Substitutions in a minibinder designed against dCMP deaminase

Target, dCMP deaminase from Deinococcus: MTPHRRYLQEALALAREAQAAGSAPVGAVLVNARGDIVGRGRNRVGEAQTPEHVGGASVAHAEMDLFFAAGKLEHPAALTLYTSLEPCLMCGGASALLGLGRIVWATDDPWGGSGRLIAWSDHPAMQATEVVRCPDPELEAEGARLFAPEAKRAFPAEGWALWRERYPAETAGVE

Starting minibinder: QNVFYSKEEIRRMSVEEMERAVRRIADRIRRDPDFLRNPENRKRIRRVLQELYIKAKDLDPDLARLIEEVYERFFQ

The two are predicted to dock like this:
Amino acid sequence: MTPHRRYLQEALALAREAQAAGSAPVGAVLVNARGDIVGRGRNRVGEAQTPEHVGGASVAHAEMDLFFAAGKLEHPAALTLYTSLEPCLMCGGASALLGLGRIVWATDDPWGGSGRLIAWSDHPAMQATEVVRCPDPELEAEGARLFAPEAKRAFPAEGWALWRERYPAETAGVE
Amino acid sequence: QNVFYSKEEIRRMSVEEMERAVRRIADRIRRDPDFLRNPENRKRIRRVLQELYIKAKDLDPDLARLIEEVYERFFQ
Repeated sequence: MTPHRRYLQEALALAREAQAAGSAPVGAVLVNARGDIVGRGRNRVGEAQTPEHVGGASVAHAEMDLFFAAGKLEHPAALTLYTSLEPCLMCGGASALLGLGRIVWATDDPWGGSGRLIAWSDHPAMQATEVVRCPDPELEAEGARLFAPEAKRAFPAEGWALWRERYPAETAGVE
Repeated sequence: QNVFYSKEEIRRMSVEEMERAVRRIADRIRRDPDFLRNPENRKRIRRVLQELYIKAKDLDPDLARLIEEVYERFFQ
């Protein structure tokens, strides 16, 4: 089992928890240089707000949930963020501005993803953050099957068309 | 062969020189499976590919795409 696989499996487990709770199926973990999981987050957009978590906000993405819970990060350049789905523009930007060393995701988001913007931007914060795209084909397929119903429900027709093109097998059964 | 091109060296490259540089980087990685396991090599090569891309994207879209493909192939 590769180092990425273990952490991507943890992110996918959090994604399934988000789905079970009525939120979008996205999860994330933050890992230090020693390989310890030092933060966990999941999408909470579909849940009620509580004193402990900002639920129900349109920005309550897995990565943001994780960042709010983690607070001020020590040595962010040594941290890797693992997500079940490619971070959106907001979360990718937050990751870069926080100075995270690396972002790794299981499944592309061909509509909302920010991976290419981070990888190839001339913005200094984005240049400092490494991205690793879909390193595990089995977990990529698992994540695509998990998120595809949400992509169809939440994205405009153009976004859903991009998902069908990128993940034809994983989207084929989605009503 | 040196594949750690400086920003200044890249700034002076023609499109043809940039394409040769990208292909040399790919060949160097292919011939030595430990090359990118060294964290300093990984960081330096990623920065070289980024600088080549920034210059190539407005000059030669096919070269920019080649750079992306090299990155995606080897930065797993």

All structures and binding outcomes described here were computational predictions, not experimental measurements.

(1) Modelling the binder substitution R46Y suggested poorer binding to the target. In the starting design, R46 of helix 3 hydrogen-bonded to the backbone of target Q127 and lay against target E130. The candidate could not be placed reliably on the target, possibly because a rigid aromatic ring could not reproduce the reach and polar contacts of arginine. The starting design remained the parent sequence.

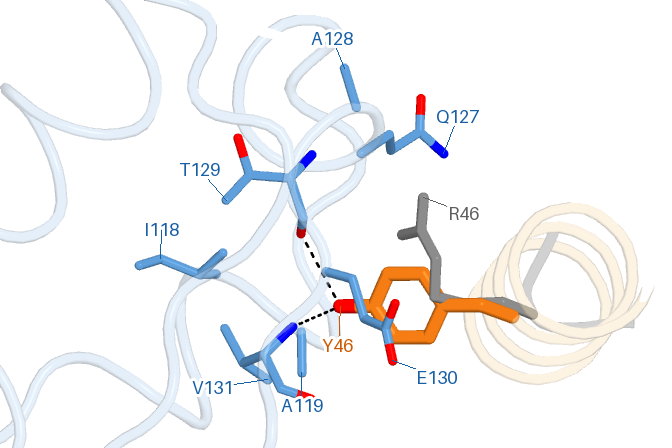
R46Y near target Q127 and E130, with the old side chain in gray, the new one in orange and target residues in blue. Only one of the repeated predictions is pictured each time, with dashes for its possible hydrogen bonds; the text goes by what most predictions agree on, which may be fewer bonds.

(2) The F75Y candidate was predicted to be an improved binder. F75, in the binder's C-terminal loop, only grazed target E130 and V132, whereas tyrosine settled against E130. The added hydroxyl probably made the ring a better neighbour for this charged residue. The candidate became the parent sequence.

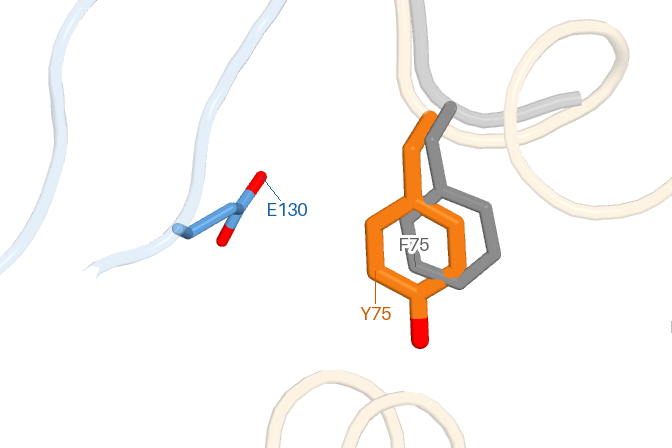
F75Y beside target E130.

(3) The Y53H candidate, set against the parent sequence, was computed to be a much weaker binder. Both the original tyrosine in helix 3 and the histidine rested on target W120, so the contacts did not explain the size of the loss. The smaller, more polar ring may have covered the indole less effectively. Y53 was retained.

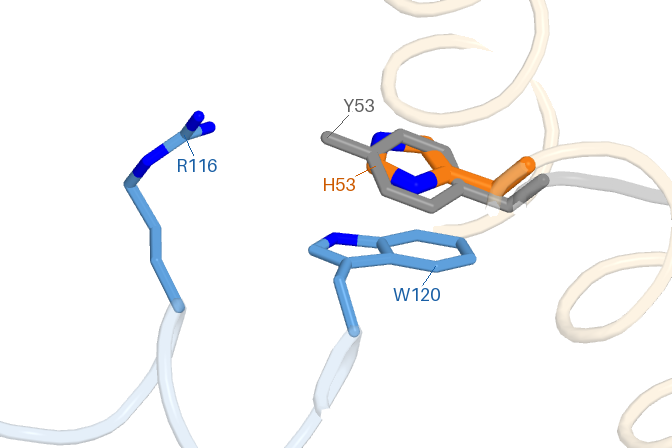
Y53H with target R116 and W120.

(4) The model suggested that Y71R greatly hindered recognition of the target. Y71, in binder helix 4, had packed against target W120 and V131 and hydrogen-bonded to the V131 backbone, bridging a helix and a strand. With arginine, no dependable complex emerged. A flexible, charged side chain was probably ill suited to this largely nonpolar site, and the substitution was discarded.

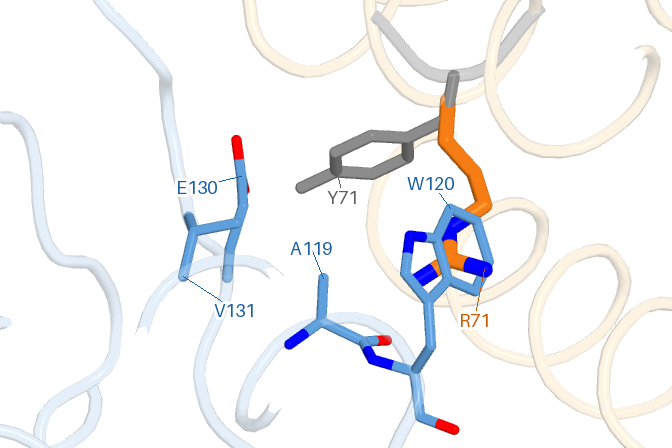
Y71R superposed on the parent pose, with target W120 and V131.

(5) Next to the parent sequence, the candidate carrying E68L and E72Y was predicted to bind far worse. In binder helix 4, E68 had formed a salt bridge with target R116 and contacted W120, while E72 had paired with target R133. Both negative charges were removed, and the candidate's position became uncertain. The effects of the two substitutions could not be separated, and neither was kept.

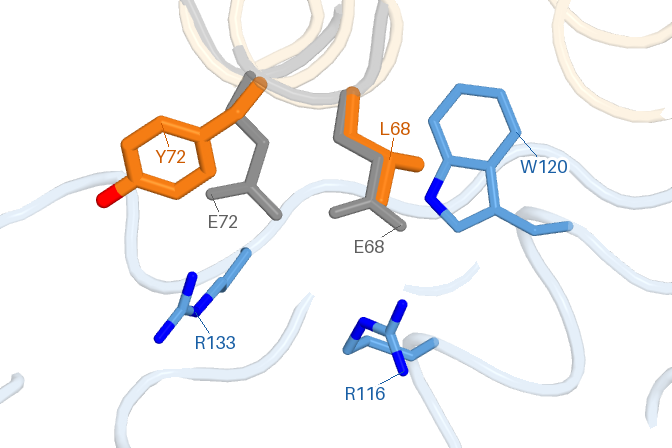
E68L and E72Y overlaid on the parent pose, with target R116, W120 and R133.

(6) For R47E with E72K, the prediction was sharply reduced binding. Binder R47, in helix 3, had leaned on target Q127, and binder E72 had been paired with target R133. Reversing both charges left no well-defined binding mode. Repulsion between the new lysine and R133 was plausible, but R47E may also have contributed. The parent sequence was unchanged.

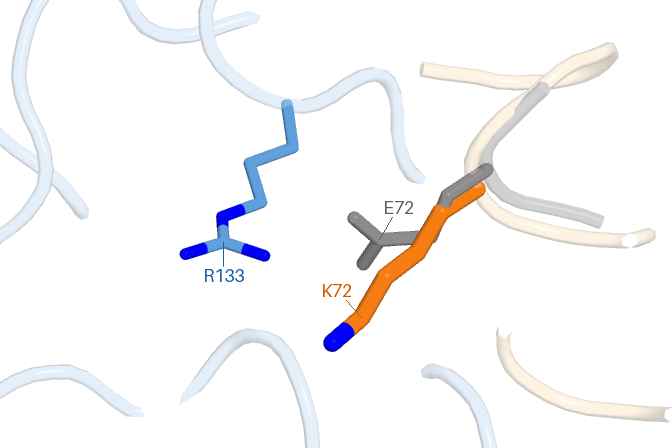
E72K superposed on the parent pose, beside target R133.

(7) Modelling E72A alone suggested poorer binding. The salt bridge to target R133 disappeared, and alanine made no persistent contact in its place. This implied that position 72 benefited from a side chain long enough to engage the target, without establishing that it had to be acidic. The substitution was not carried forward.

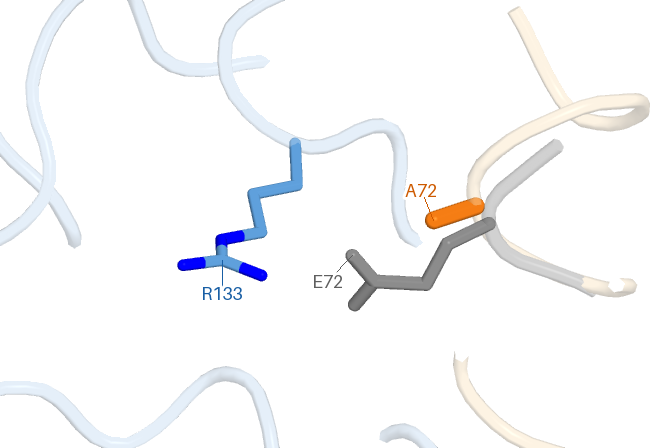
E72A beside target R133.

(8) The Y75W candidate was predicted to be a roughly equivalent binder. Tryptophan lay against target E130 as tyrosine had, and binder Q76 gained a backbone hydrogen bond to target H4. Neither this bond nor the larger ring brought an evident net benefit, so Y75 stayed.

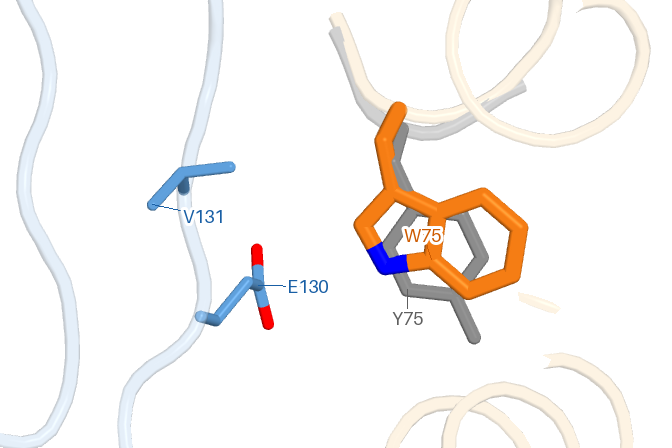
Y75W with target E130 and V131.

(9) The candidate combining E51R and E68T was computed to be a much weaker binder than the parent sequence. E51, in binder helix 3, had only brushed target Q127, whereas E68 had engaged target R116 and W120. The candidate had no reliable placement. Loss of the R116 salt bridge seemed the likelier cause, although the substitutions were not tested separately. Both were dropped.

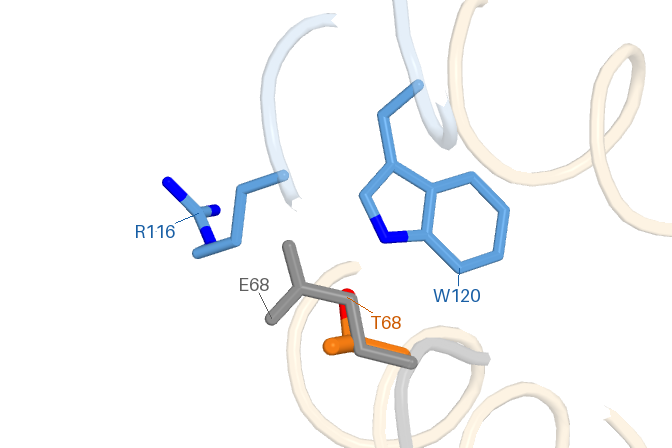
E68T overlaid on the parent pose, with target R116 and W120.

(10) The model suggested that E68Q strongly hindered recognition of the target. Glutamine preserved the packing against target W120 but lost the salt bridge to target R116. Because glutamine is nearly the same size and shape as glutamate, this comparison pointed to negative charge as the important property at binder position 68. E68 was retained.

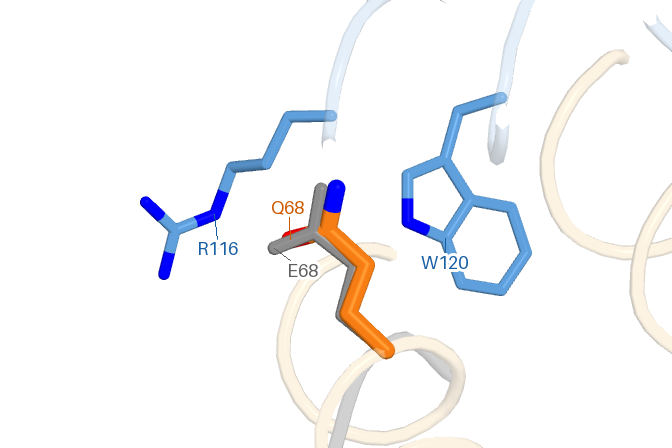
E68Q with target R116 and W120.

(11) Relative to the parent sequence, the candidate carrying E68D and E72K was expected to bind worse. D68 formed salt bridges with target R116 and R133, packed against and hydrogen-bonded to W120, and made a backbone hydrogen bond to R133. K72 still touched target R133 but could not form the former salt bridge, and it sat near the positive charge of target R166.

Elsewhere, binder R46 left target E130 and gained hydrogen bonds to the backbones of target M126 and T129. Binder Q76 met target P135, and binder Q50 lost its bond to the target Q127 backbone. Repulsion around K72 may have offset the new contacts, but its role was not isolated. Neither substitution was adopted.

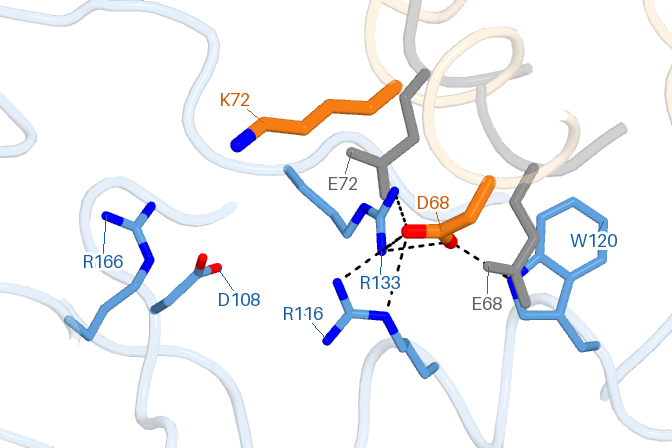
E68D and E72K with target R116, W120, R133 and R166.

(12) For Q50A, the prediction was reduced binding. Q50, in binder helix 3, had hydrogen-bonded to the backbones of target A119 and Q127, whereas alanine made only glancing contacts nearby. Binder R46 also shifted from target Q127 and E130 toward I118 and A119. The glutamine amide thus appeared to help fasten the helix to the target main chain, and it was kept.

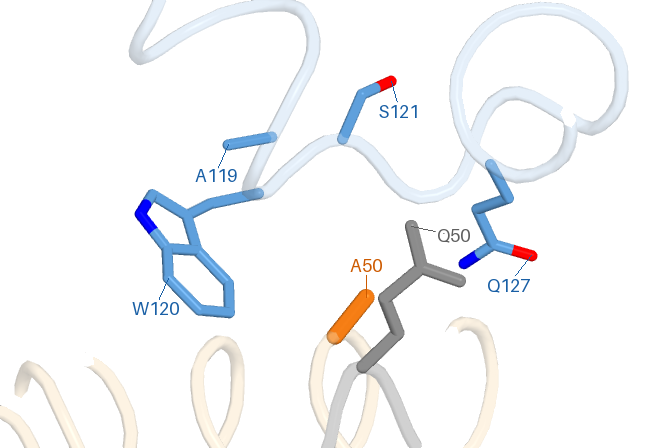
Q50A with target A119, W120, S121 and Q127.

(13) Modelling E68R together with Y71A suggested far poorer binding. The first substitution put a positive charge where the binder had paired with target R116, and the second removed the ring that lay against target W120 and V131. No credible arrangement of the complex was found. Either change could have been responsible, and both were discarded.

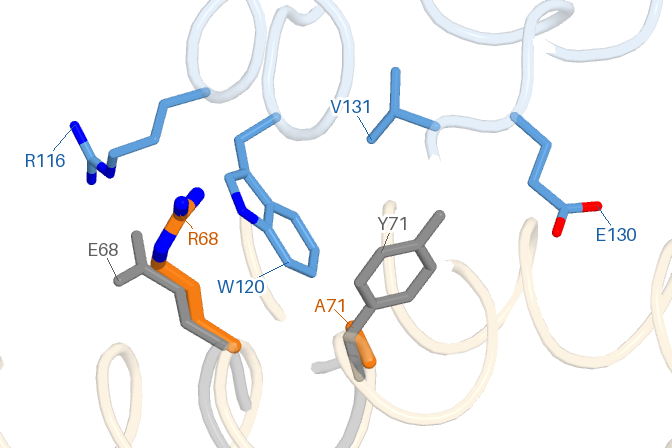
E68R and Y71A superposed on the parent pose, with target R116, W120 and V131.

(14) The candidate with A26G and E68D was predicted to be a severely impaired binder. A26, in binder helix 2, had no lasting target contact, while E68 had engaged target R116 and W120. The candidate's binding mode was unresolved. Glycine may have loosened the helix, and the shorter acid may have reached R116 less readily, although aspartate had formed that salt bridge in candidate 11. The parent sequence stood.

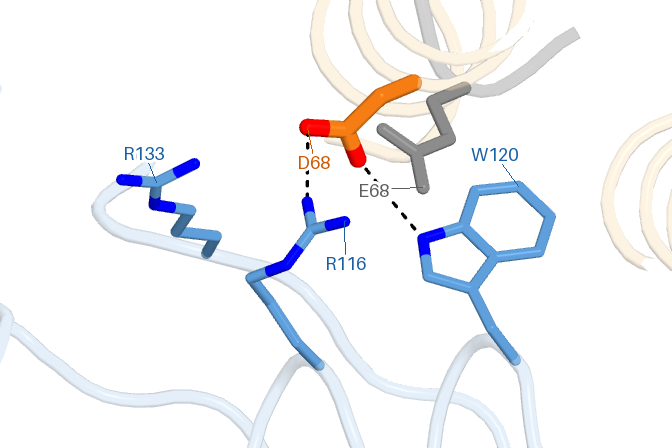
E68D with target R116, W120 and R133.

(15) The candidate carrying Y71N and Y75W, compared with the parent sequence, was computed to be a much weaker binder. It could not be positioned with confidence. Because Y75W alone had been about neutral and had preserved the contact with target E130, Y71N was the more probable cause. Asparagine presumably lacked the surface and reach to span target W120 and V131. Both tyrosines were retained.

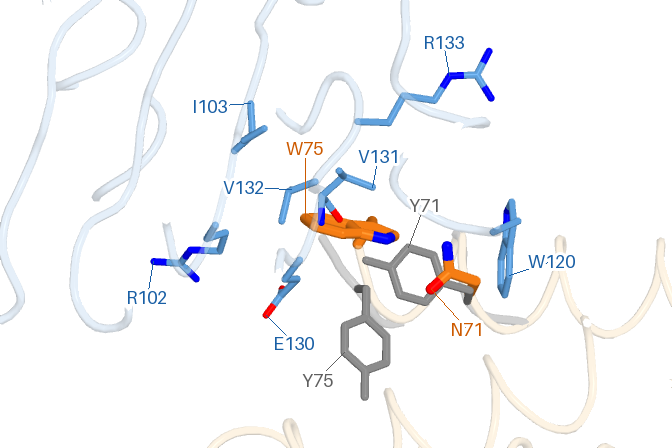
Y71N and Y75W overlaid on the parent pose, with target W120, E130 and V131.

(16) The model suggested that I54S enhanced recognition of the target. I54, in binder helix 3, had pressed a nonpolar side chain against D122 in a target loop. Serine hydrogen-bonded to D122 instead, and binder K57 gained a salt bridge to the same residue. The small hydroxyl side chain probably both suited the carboxylate and left room for the lysine. This candidate, carrying F75Y and I54S, became the parent sequence.

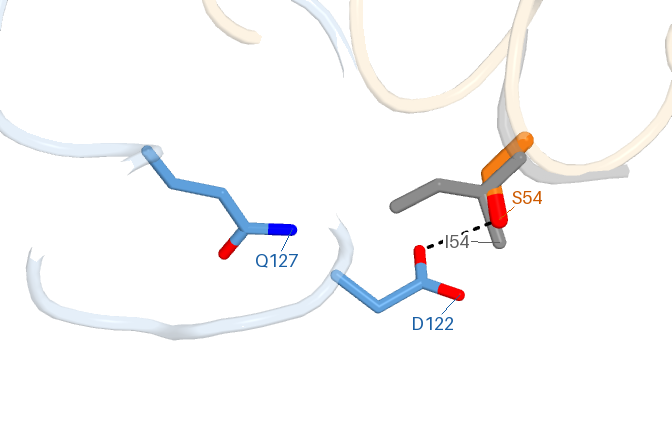
I54S with target D122 and Q127.

(17) Next to that parent sequence, the candidate with I29L and E72W was predicted to bind better. Position 29, in binder helix 2, made no sustained target contact as either residue. At position 72, the salt bridge to target R133 gave way to packing against target W105, A119, V131 and R133. The broad indole probably more than compensated for the lost ion pair, although an effect of I29L within the binder could not be excluded. Both substitutions were kept.

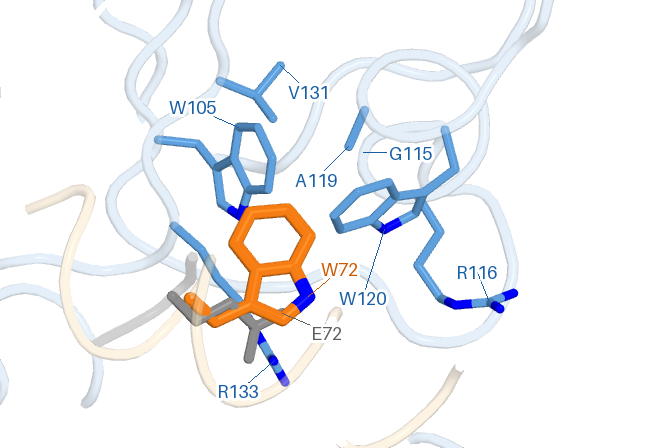
E72W with target W105, A119, V131 and R133.

The best design overall carried I29L, I54S, E72W and F75Y. It was predicted to bind far better than the starting design, and its interface was modelled with confidence.

Final sequence: QNVFYSKEEIRRMSVEEMERAVRRIADRLRRDPDFLRNPENRKRIRRVLQELYSKAKDLDPDLARLIEEVYWRFYQ

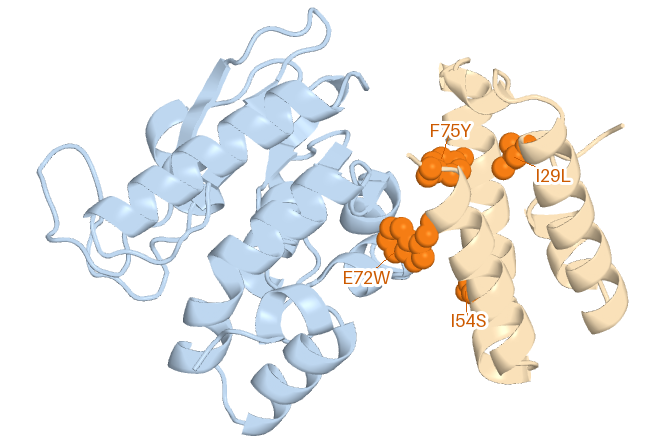
The final complex, with the target in pale blue, the binder in pale orange and the side chains changed by I29L, I54S, E72W and F75Y as orange spheres.

Overall, the predictions favored a binder whose helices 3 and 4 surrounded target W120 with Q50, Y53, I67, E68 and Y71. The largest losses from single substitutions marked three preferences: tyrosine at 53, glutamate at 68 to pair with target R116, and tyrosine at 71 to reach target V131. Binder R46 and Q50 supplied long polar side chains that hydrogen-bonded to the target backbone.

Around this core, the predictions favored a small polar residue at binder position 54, acting with K57 on target D122, and tyrosine or tryptophan at 75 against target E130. Tryptophan at 72, tested only alongside I29L, appeared to suit the target patch around W105, V131 and R133. They disfavored neutralizing binder E68, replacing Y53 or Y71 with smaller or charged residues, putting tyrosine at 46, and trimming 50 or 72 to alanine. Lysine at 72, near the target's arginines, was also present only in combinations predicted to bind worse.